The target is an NADPH-dependent FMN reductase from Pseudomonadota.

Target sequence: MSLSVFALNCTLKPSPNDSSCELLLRQALGAFAERGAYGELLRAVDFNIKPGVSSDEGDGDDWPLLRSKILAADIFLLGTPIWLGHPSSVCQRVLERLDALLGETDDVGRMLSYGTVAGVAVVGNEDGAHHVSAQIFQGLNDLAFRWRPTP

Starting nanobody, numbered sequentially along the chain: EVQLVESGGGLVQPGRSLTLSCAASGFISRADIMGWYRQAPGKQRELVALIIGIRTYYADSVKGRFTISRDNAKNSIYLQMNSLRPEDTALYYCAKRWYFWNPDDLDDVDYWGQGTQVTVSS

Every structure and outcome here comes from computation, not from measurement.

## Mutant 1: I52->V

Problem: The binder's I52, in CDR2, rests against target L42 and F47. If we make I52->V, do we lose affinity?

Solution: No, we gain predicted affinity, and this mutant becomes the baseline for further substitutions. Valine, one carbon smaller, keeps the contact with F47 and gives up L42. It may fit more comfortably, though the contacts alone do not explain the gain.

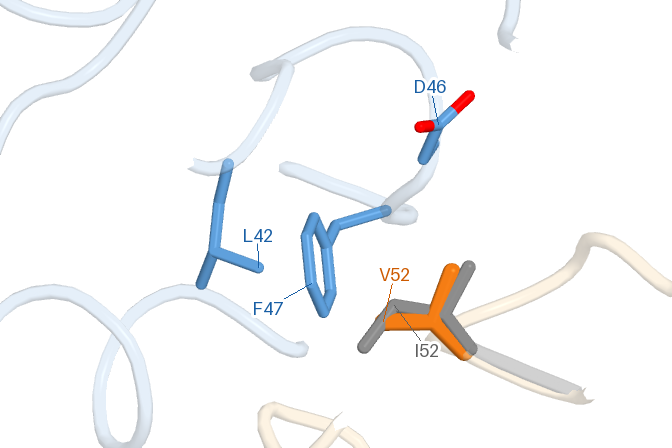
I52->V, with the old side chain in gray, the new one in orange, and target L42, D46 and F47 in blue. These views use one predicted model apiece and draw its polar contacts as dashes; the discussion ignores those that don't recur across predictions.

## Mutant 2: R55->H

Problem: R55 in CDR2 lies against target P14 and D46, forms a salt bridge with D46 and hydrogen-bonds to the V45 backbone. Does R55->H favour binding or disfavour it?

Solution: It strongly disfavours predicted binding, so R55 stays. No reliable pose emerges. Histidine is shorter and mostly uncharged, and probably cannot reproduce arginine's polar contacts.

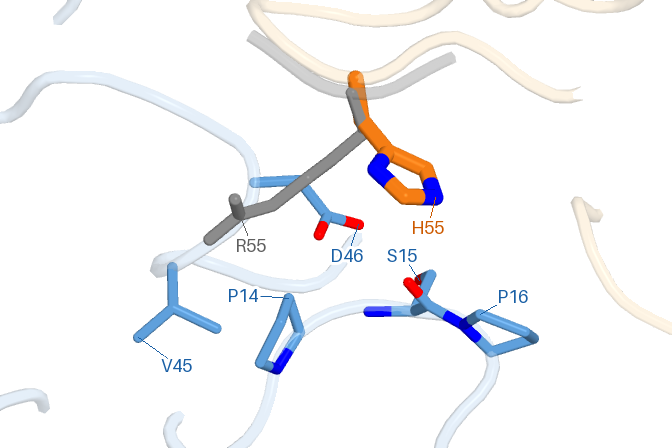
R55->H beside target P14, V45 and D46.

## Mutant 3: A31->F and F100->Y

Problem: A31 in CDR1 touches target F47 and K69, while F100 in CDR3 meets target S15 and P16. Tighter or looser binding after A31->F with F100->Y?

Solution: Much looser, by prediction, and neither is kept. The binder can no longer be placed with confidence. Both substitutions add bulk and could crowd the interface, but we cannot separate their effects.

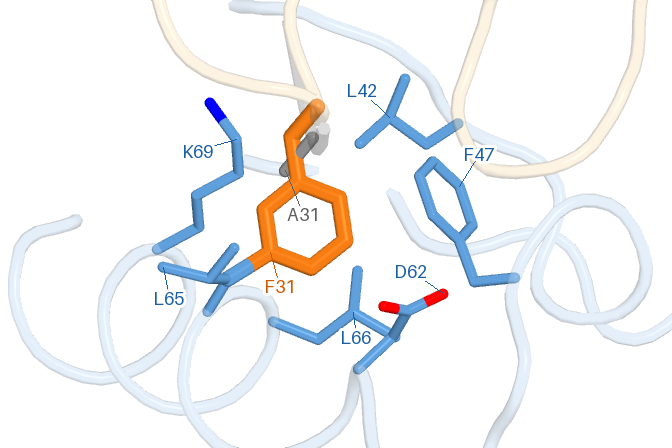
A31->F among target L42, F47, L65 and K69.

## Mutant 4: R30->Y

Problem: R30 in CDR1 forms a salt bridge with target D62 and leans on L65. If we make R30->Y, do we lose affinity?

Solution: Yes, predicted affinity falls, and the baseline stands. Tyrosine lies against D62 and L65, while a packing contact with target D46 passes from binder I54 to V52. The likely cost is the salt bridge, which a neutral ring cannot supply.

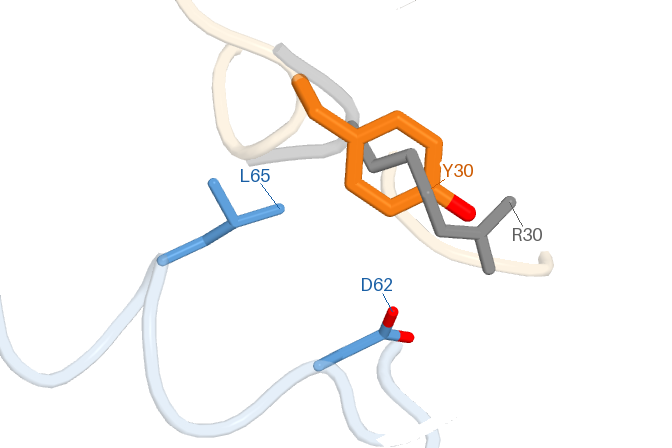
R30->Y with target D62 and L65.

## Mutant 5: D32->N

Problem: D32 in CDR1 pairs with the positive K69 of the target but also sits near its negative E40. Does D32->N favour binding or disfavour it?

Solution: It disfavours computed binding, so we keep D32. Asparagine only grazes K69. Removing the charge should ease repulsion from E40, but the salt bridge appears to be worth more than that relief.

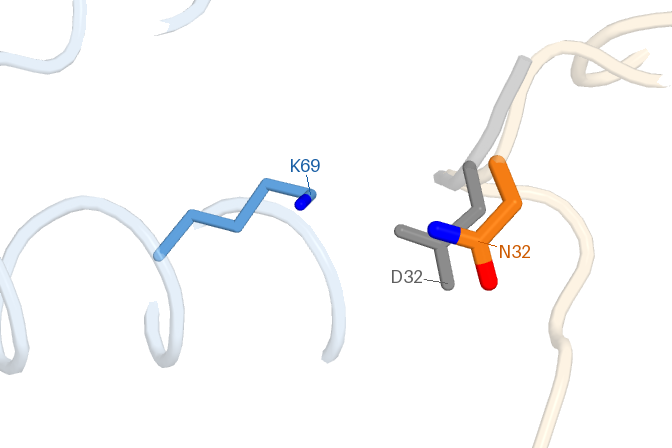
D32->N next to target K69.

## Mutant 6: Y57->F

Problem: Y57 in CDR2 sits against target P16. Tighter or looser binding after Y57->F?

Solution: Neither, really: predicted binding is about the same, and Y57 stays. Phenylalanine meets P16 too. Aromatic rings pack well against proline, and the hydroxyl seems to add little here.

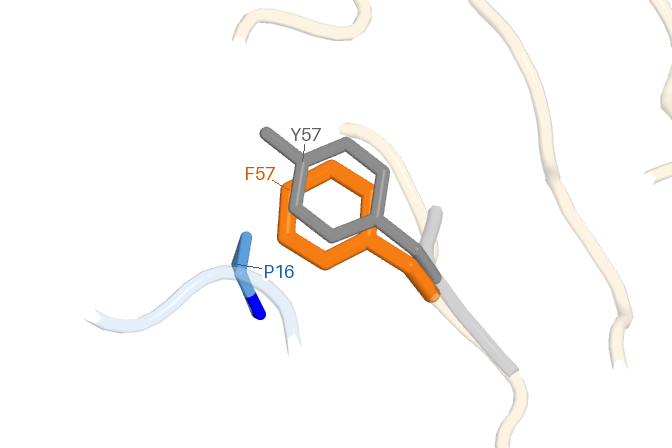
Y57->F alongside target P16.

## Mutant 7: S29->Y

Problem: S29 in CDR1 touches target L65. If we make S29->Y, do we lose affinity?

Solution: No, predicted affinity holds roughly level, and the baseline is unchanged. Tyrosine finds no lasting partner, and packing against target D46 shifts from binder I54 to V52. The serine's contact with L65 probably contributes little.

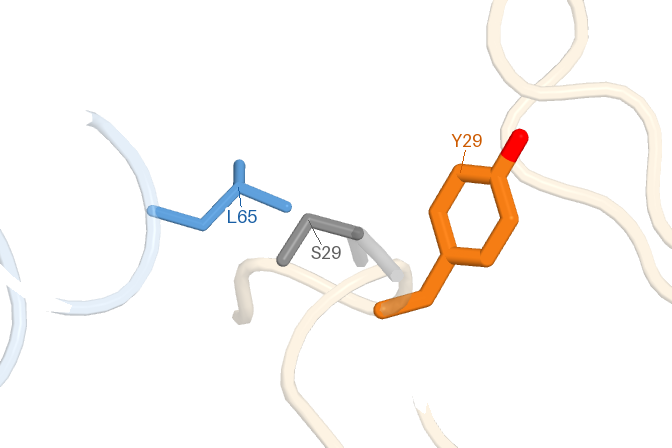
S29->Y near target L65.

## Mutant 8: I54->K

Problem: I54 in CDR2 packs against target D46 and F47, and its backbone hydrogen-bonds to that of D46. Does I54->K favour binding or disfavour it?

Solution: Neither, the prediction suggests, so I54 remains. Lysine preserves all these contacts. A bond between backbones can survive a change of side chain, and lysine's hydrocarbon stem plausibly stands in for isoleucine.

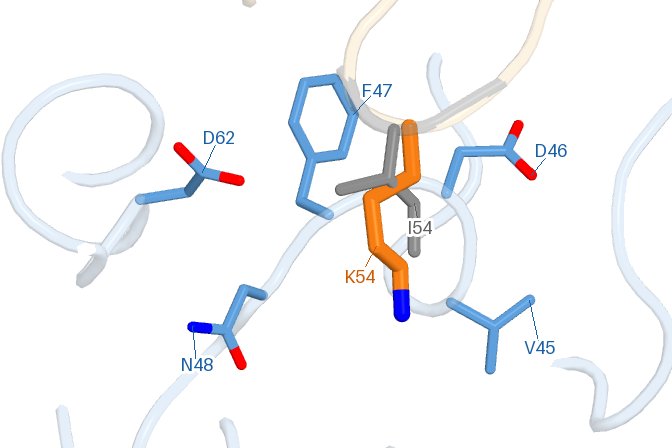
I54->K with target D46, F47 and their neighbours.

## Mutant 9: R55->K

Problem: Binder R55 engages target P14, the backbone of V45 and the charge of D46. Tighter or looser binding after R55->K?

Solution: Far looser in the prediction, and arginine stays. With lysine there is no dependable bound arrangement. Positive charge alone seems insufficient: arginine's flat guanidinium group reaches farther and can donate hydrogen bonds over a wider span than lysine's single amine.

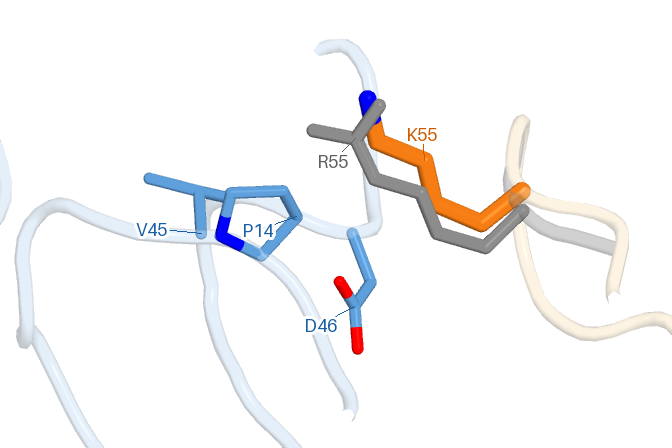
R55->K beside target P14, V45 and D46.

## Mutant 10: Y99->K and N102->D

Problem: In CDR3, Y99 hydrogen-bonds to target R26 and packs against R26 and L41, while N102 has no regular partner on the target. If we make Y99->K and N102->D, do we lose affinity?

Solution: No, computed affinity rises, and both enter the baseline. K99 lies against R26 despite their like charges, and D102 makes no persistent contact. These contacts do not explain the gain, and neither substitution can be credited alone.

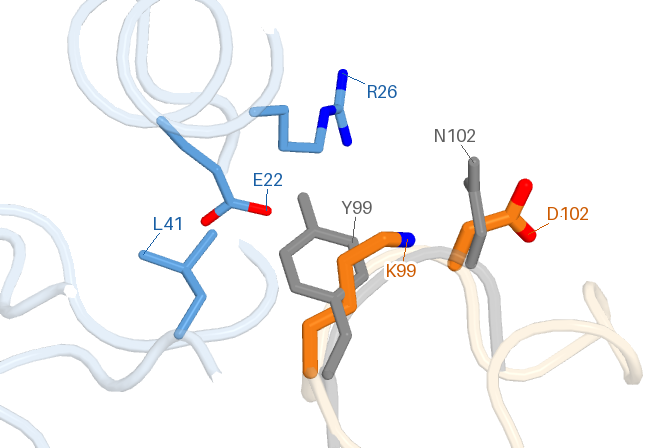
Y99->K and N102->D with target E22, R26 and L41.

## Mutant 11: S29->I and V52->H

Problem: Binder S29 touches target L65, and binder V52 rests on target F47. Does combining S29->I with V52->H favour binding or disfavour it?

Solution: It heavily disfavours predicted binding, and both are dropped. The pose becomes uncertain. Since position 29 tolerates tyrosine, suspicion falls on the larger, polar histidine beside F47, although this pair does not isolate it.

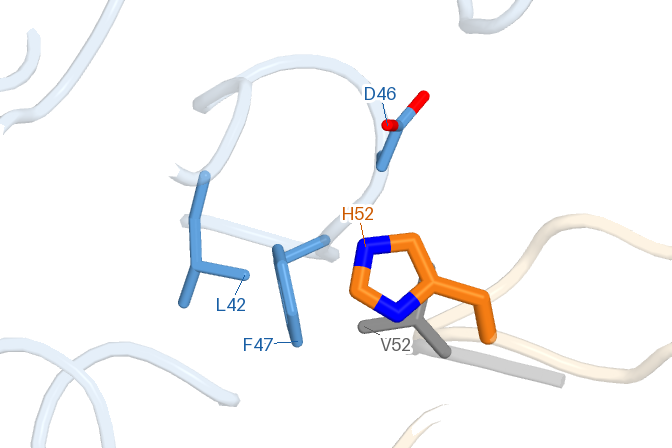
V52->H near target L42, D46 and F47.

## Mutant 12: A31->D

Problem: The binder's small A31 nestles against target F47 and K69. Tighter or looser binding after A31->D?

Solution: Much looser, as modelled, so alanine stays. No convincing complex forms. Although K69 offers an opposite charge, aspartate probably lacks room or pays too much to shed water beside the F47 ring.

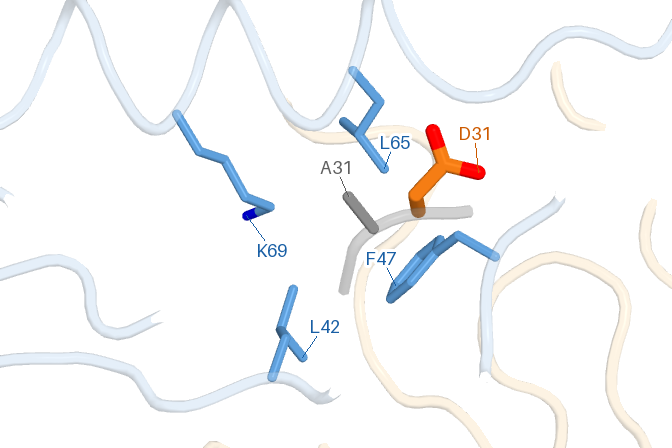
A31->D among target L42, F47, L65 and K69.

## Mutant 13: G53->K

Problem: G53 in CDR2 just brushes target D46 and F47. If we make G53->K, do we lose affinity?

Solution: Yes, predicted affinity falls sharply, and glycine is retained. The binder has no well-defined placement. There may be no space for a long side chain, or the loop may need backbone angles that glycine adopts most easily.

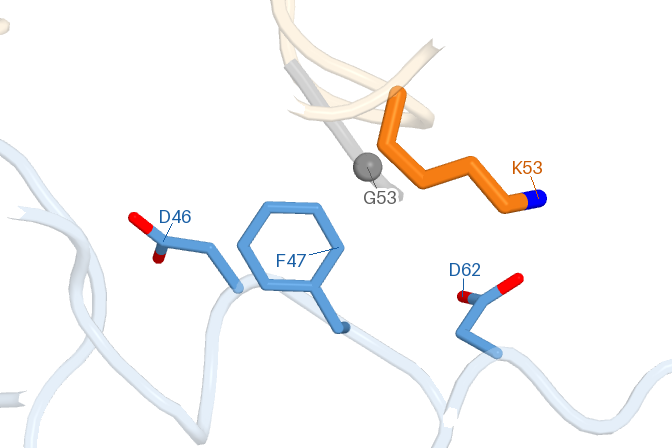
G53->K with target D46, F47 and D62.

## Mutant 14: R55->F and F100->L

Problem: Binder R55 contacts target P14, V45 and D46, and in this baseline binder F100 touches target S15. Does R55->F with F100->L favour binding or disfavour it?

Solution: It greatly disfavours modelled binding, so neither carries forward. No trustworthy pose results. Losing arginine's polar contacts could be enough, given the other substitutions at 55, so leucine's share remains unknown.

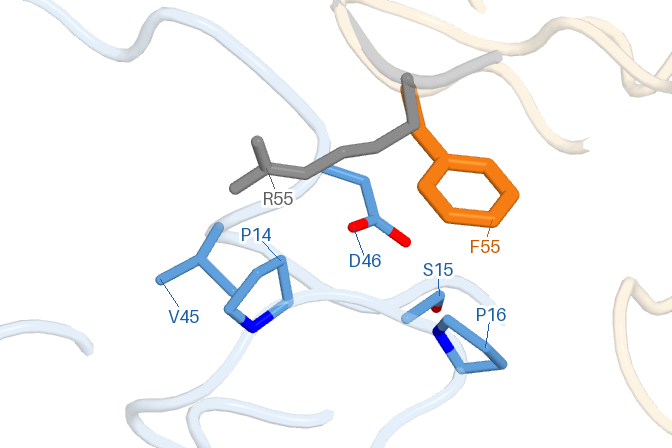
R55->F beside target P14, V45 and D46.

## Mutant 15: K99->Q and W101->R

Problem: In CDR3, K99 lies against the like-charged target R26, and W101 rests on target P16. Tighter or looser binding after K99->Q with W101->R?

Solution: Neither, really, by prediction, and the baseline holds. Q99 touches R26 and hydrogen-bonds to it, while R101 settles against target E22 and R26. One positive charge near R26 is exchanged for another, so the effects may cancel, or both may be small.

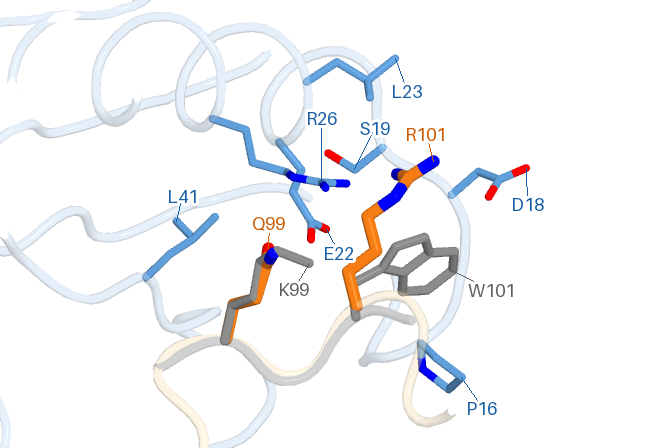
K99->Q and W101->R with target P16, E22, R26 and L41.

## Mutant 16: F100->W

Problem: The ring of binder F100 meets target S15. If we make F100->W, do we lose affinity?

Solution: Yes, expected affinity drops steeply, so F100 stays. The computed complex is too uncertain to read contacts from. Tryptophan's larger double ring may not fit against this target loop.

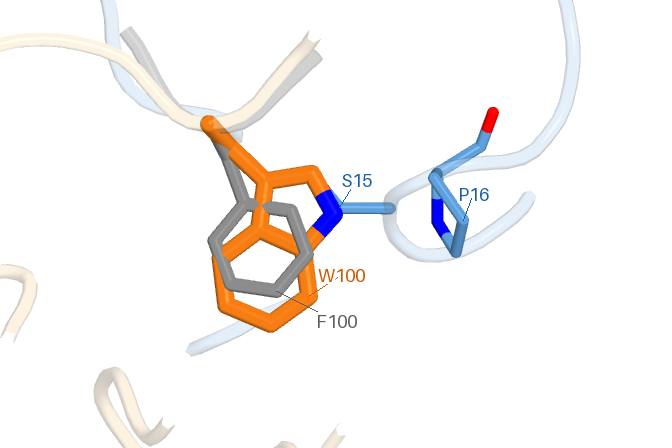
F100->W next to target S15 and P16.

## Mutant 17: W101->N

Problem: Binder W101 leans on P16 in that same target loop. Does W101->N favour binding or disfavour it?

Solution: It favours predicted binding and joins the baseline. Asparagine hydrogen-bonds to the backbone of target P16 and N17 and packs against P16 and E22. Binder D102 also gains a salt bridge with target R26. The small amide probably suits the exposed backbone, and may let CDR3 settle so that D102 can reach its partner.

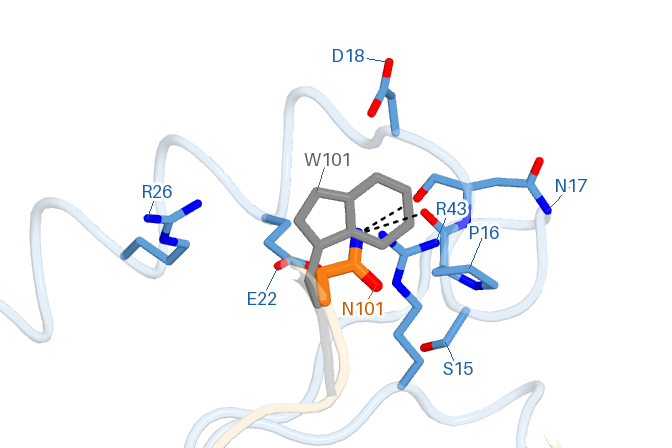
W101->N among target P16, N17, E22 and R26.

## Mutant 18: K99->G

Problem: Binder K99 now touches target L41 as well as the positive R26. Tighter or looser binding after K99->G?

Solution: Neither, as computed, so K99 remains. Glycine scarcely reaches either residue, and the D102 salt bridge disappears. Meanwhile, binder W98 packs against R26, binder N101 gains a backbone hydrogen bond to R26, and binder P103 meets target P16. The loop appears to compensate by rearranging.

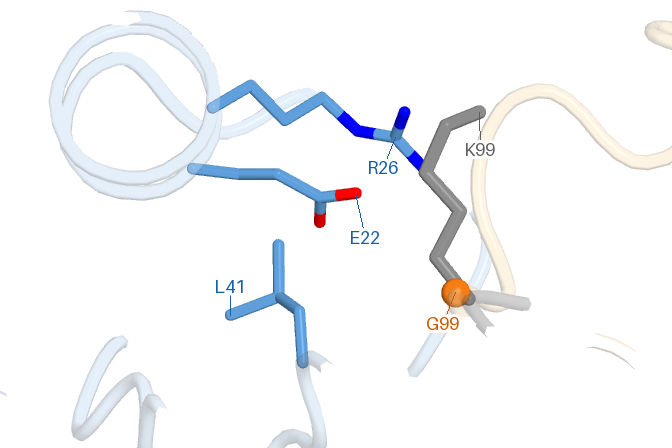
K99->G with target E22, R26 and L41.

## What this target wants

The best design overall is mutant 17, which carries I52->V, Y99->K, W101->N and N102->D. Its predicted binding is far better than that of the start, and its interface is modelled with confidence.

Final sequence: EVQLVESGGGLVQPGRSLTLSCAASGFISRADIMGWYRQAPGKQRELVALIVGIRTYYADSVKGRFTISRDNAKNSIYLQMNSLRPEDTALYYCAKRWKFNDPDDLDDVDYWGQGTQVTVSS

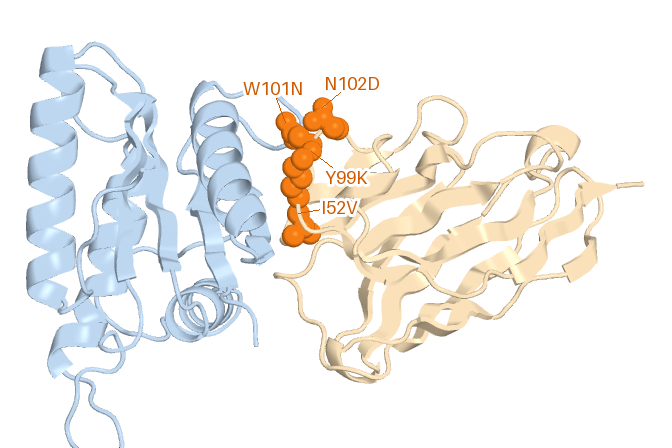
The whole final complex, with the target in pale blue, the binder in pale orange and side chains that differ from the start as orange spheres.

In CDR2, the predictions favour arginine at 55 to engage target D46 and the V45 backbone, glycine at 53, and a compact valine at 52 against target F47. Position 54 keeps its backbone bond with either isoleucine or lysine, and 57 accepts tyrosine or phenylalanine against target P16.

In CDR1, they favour a small alanine at 31 between two salt bridges, R30 to target D62 and D32 to target K69. In CDR3, they favour phenylalanine at 100 and asparagine at 101 along the target loop from S15 to N17. Binder D102 pairs with target R26, and position 99 is permissive. Binder I33 touches target L42 and binder W98 bonds to the backbone of target L41, though neither is varied here.

The predictions argue against replacing R55, even with lysine, neutralising 30 or 32, or placing aspartate at 31, lysine at 53 or tryptophan at 100. Phenylalanine at 31 and histidine at 52 are also suspect, though each is seen only alongside another substitution.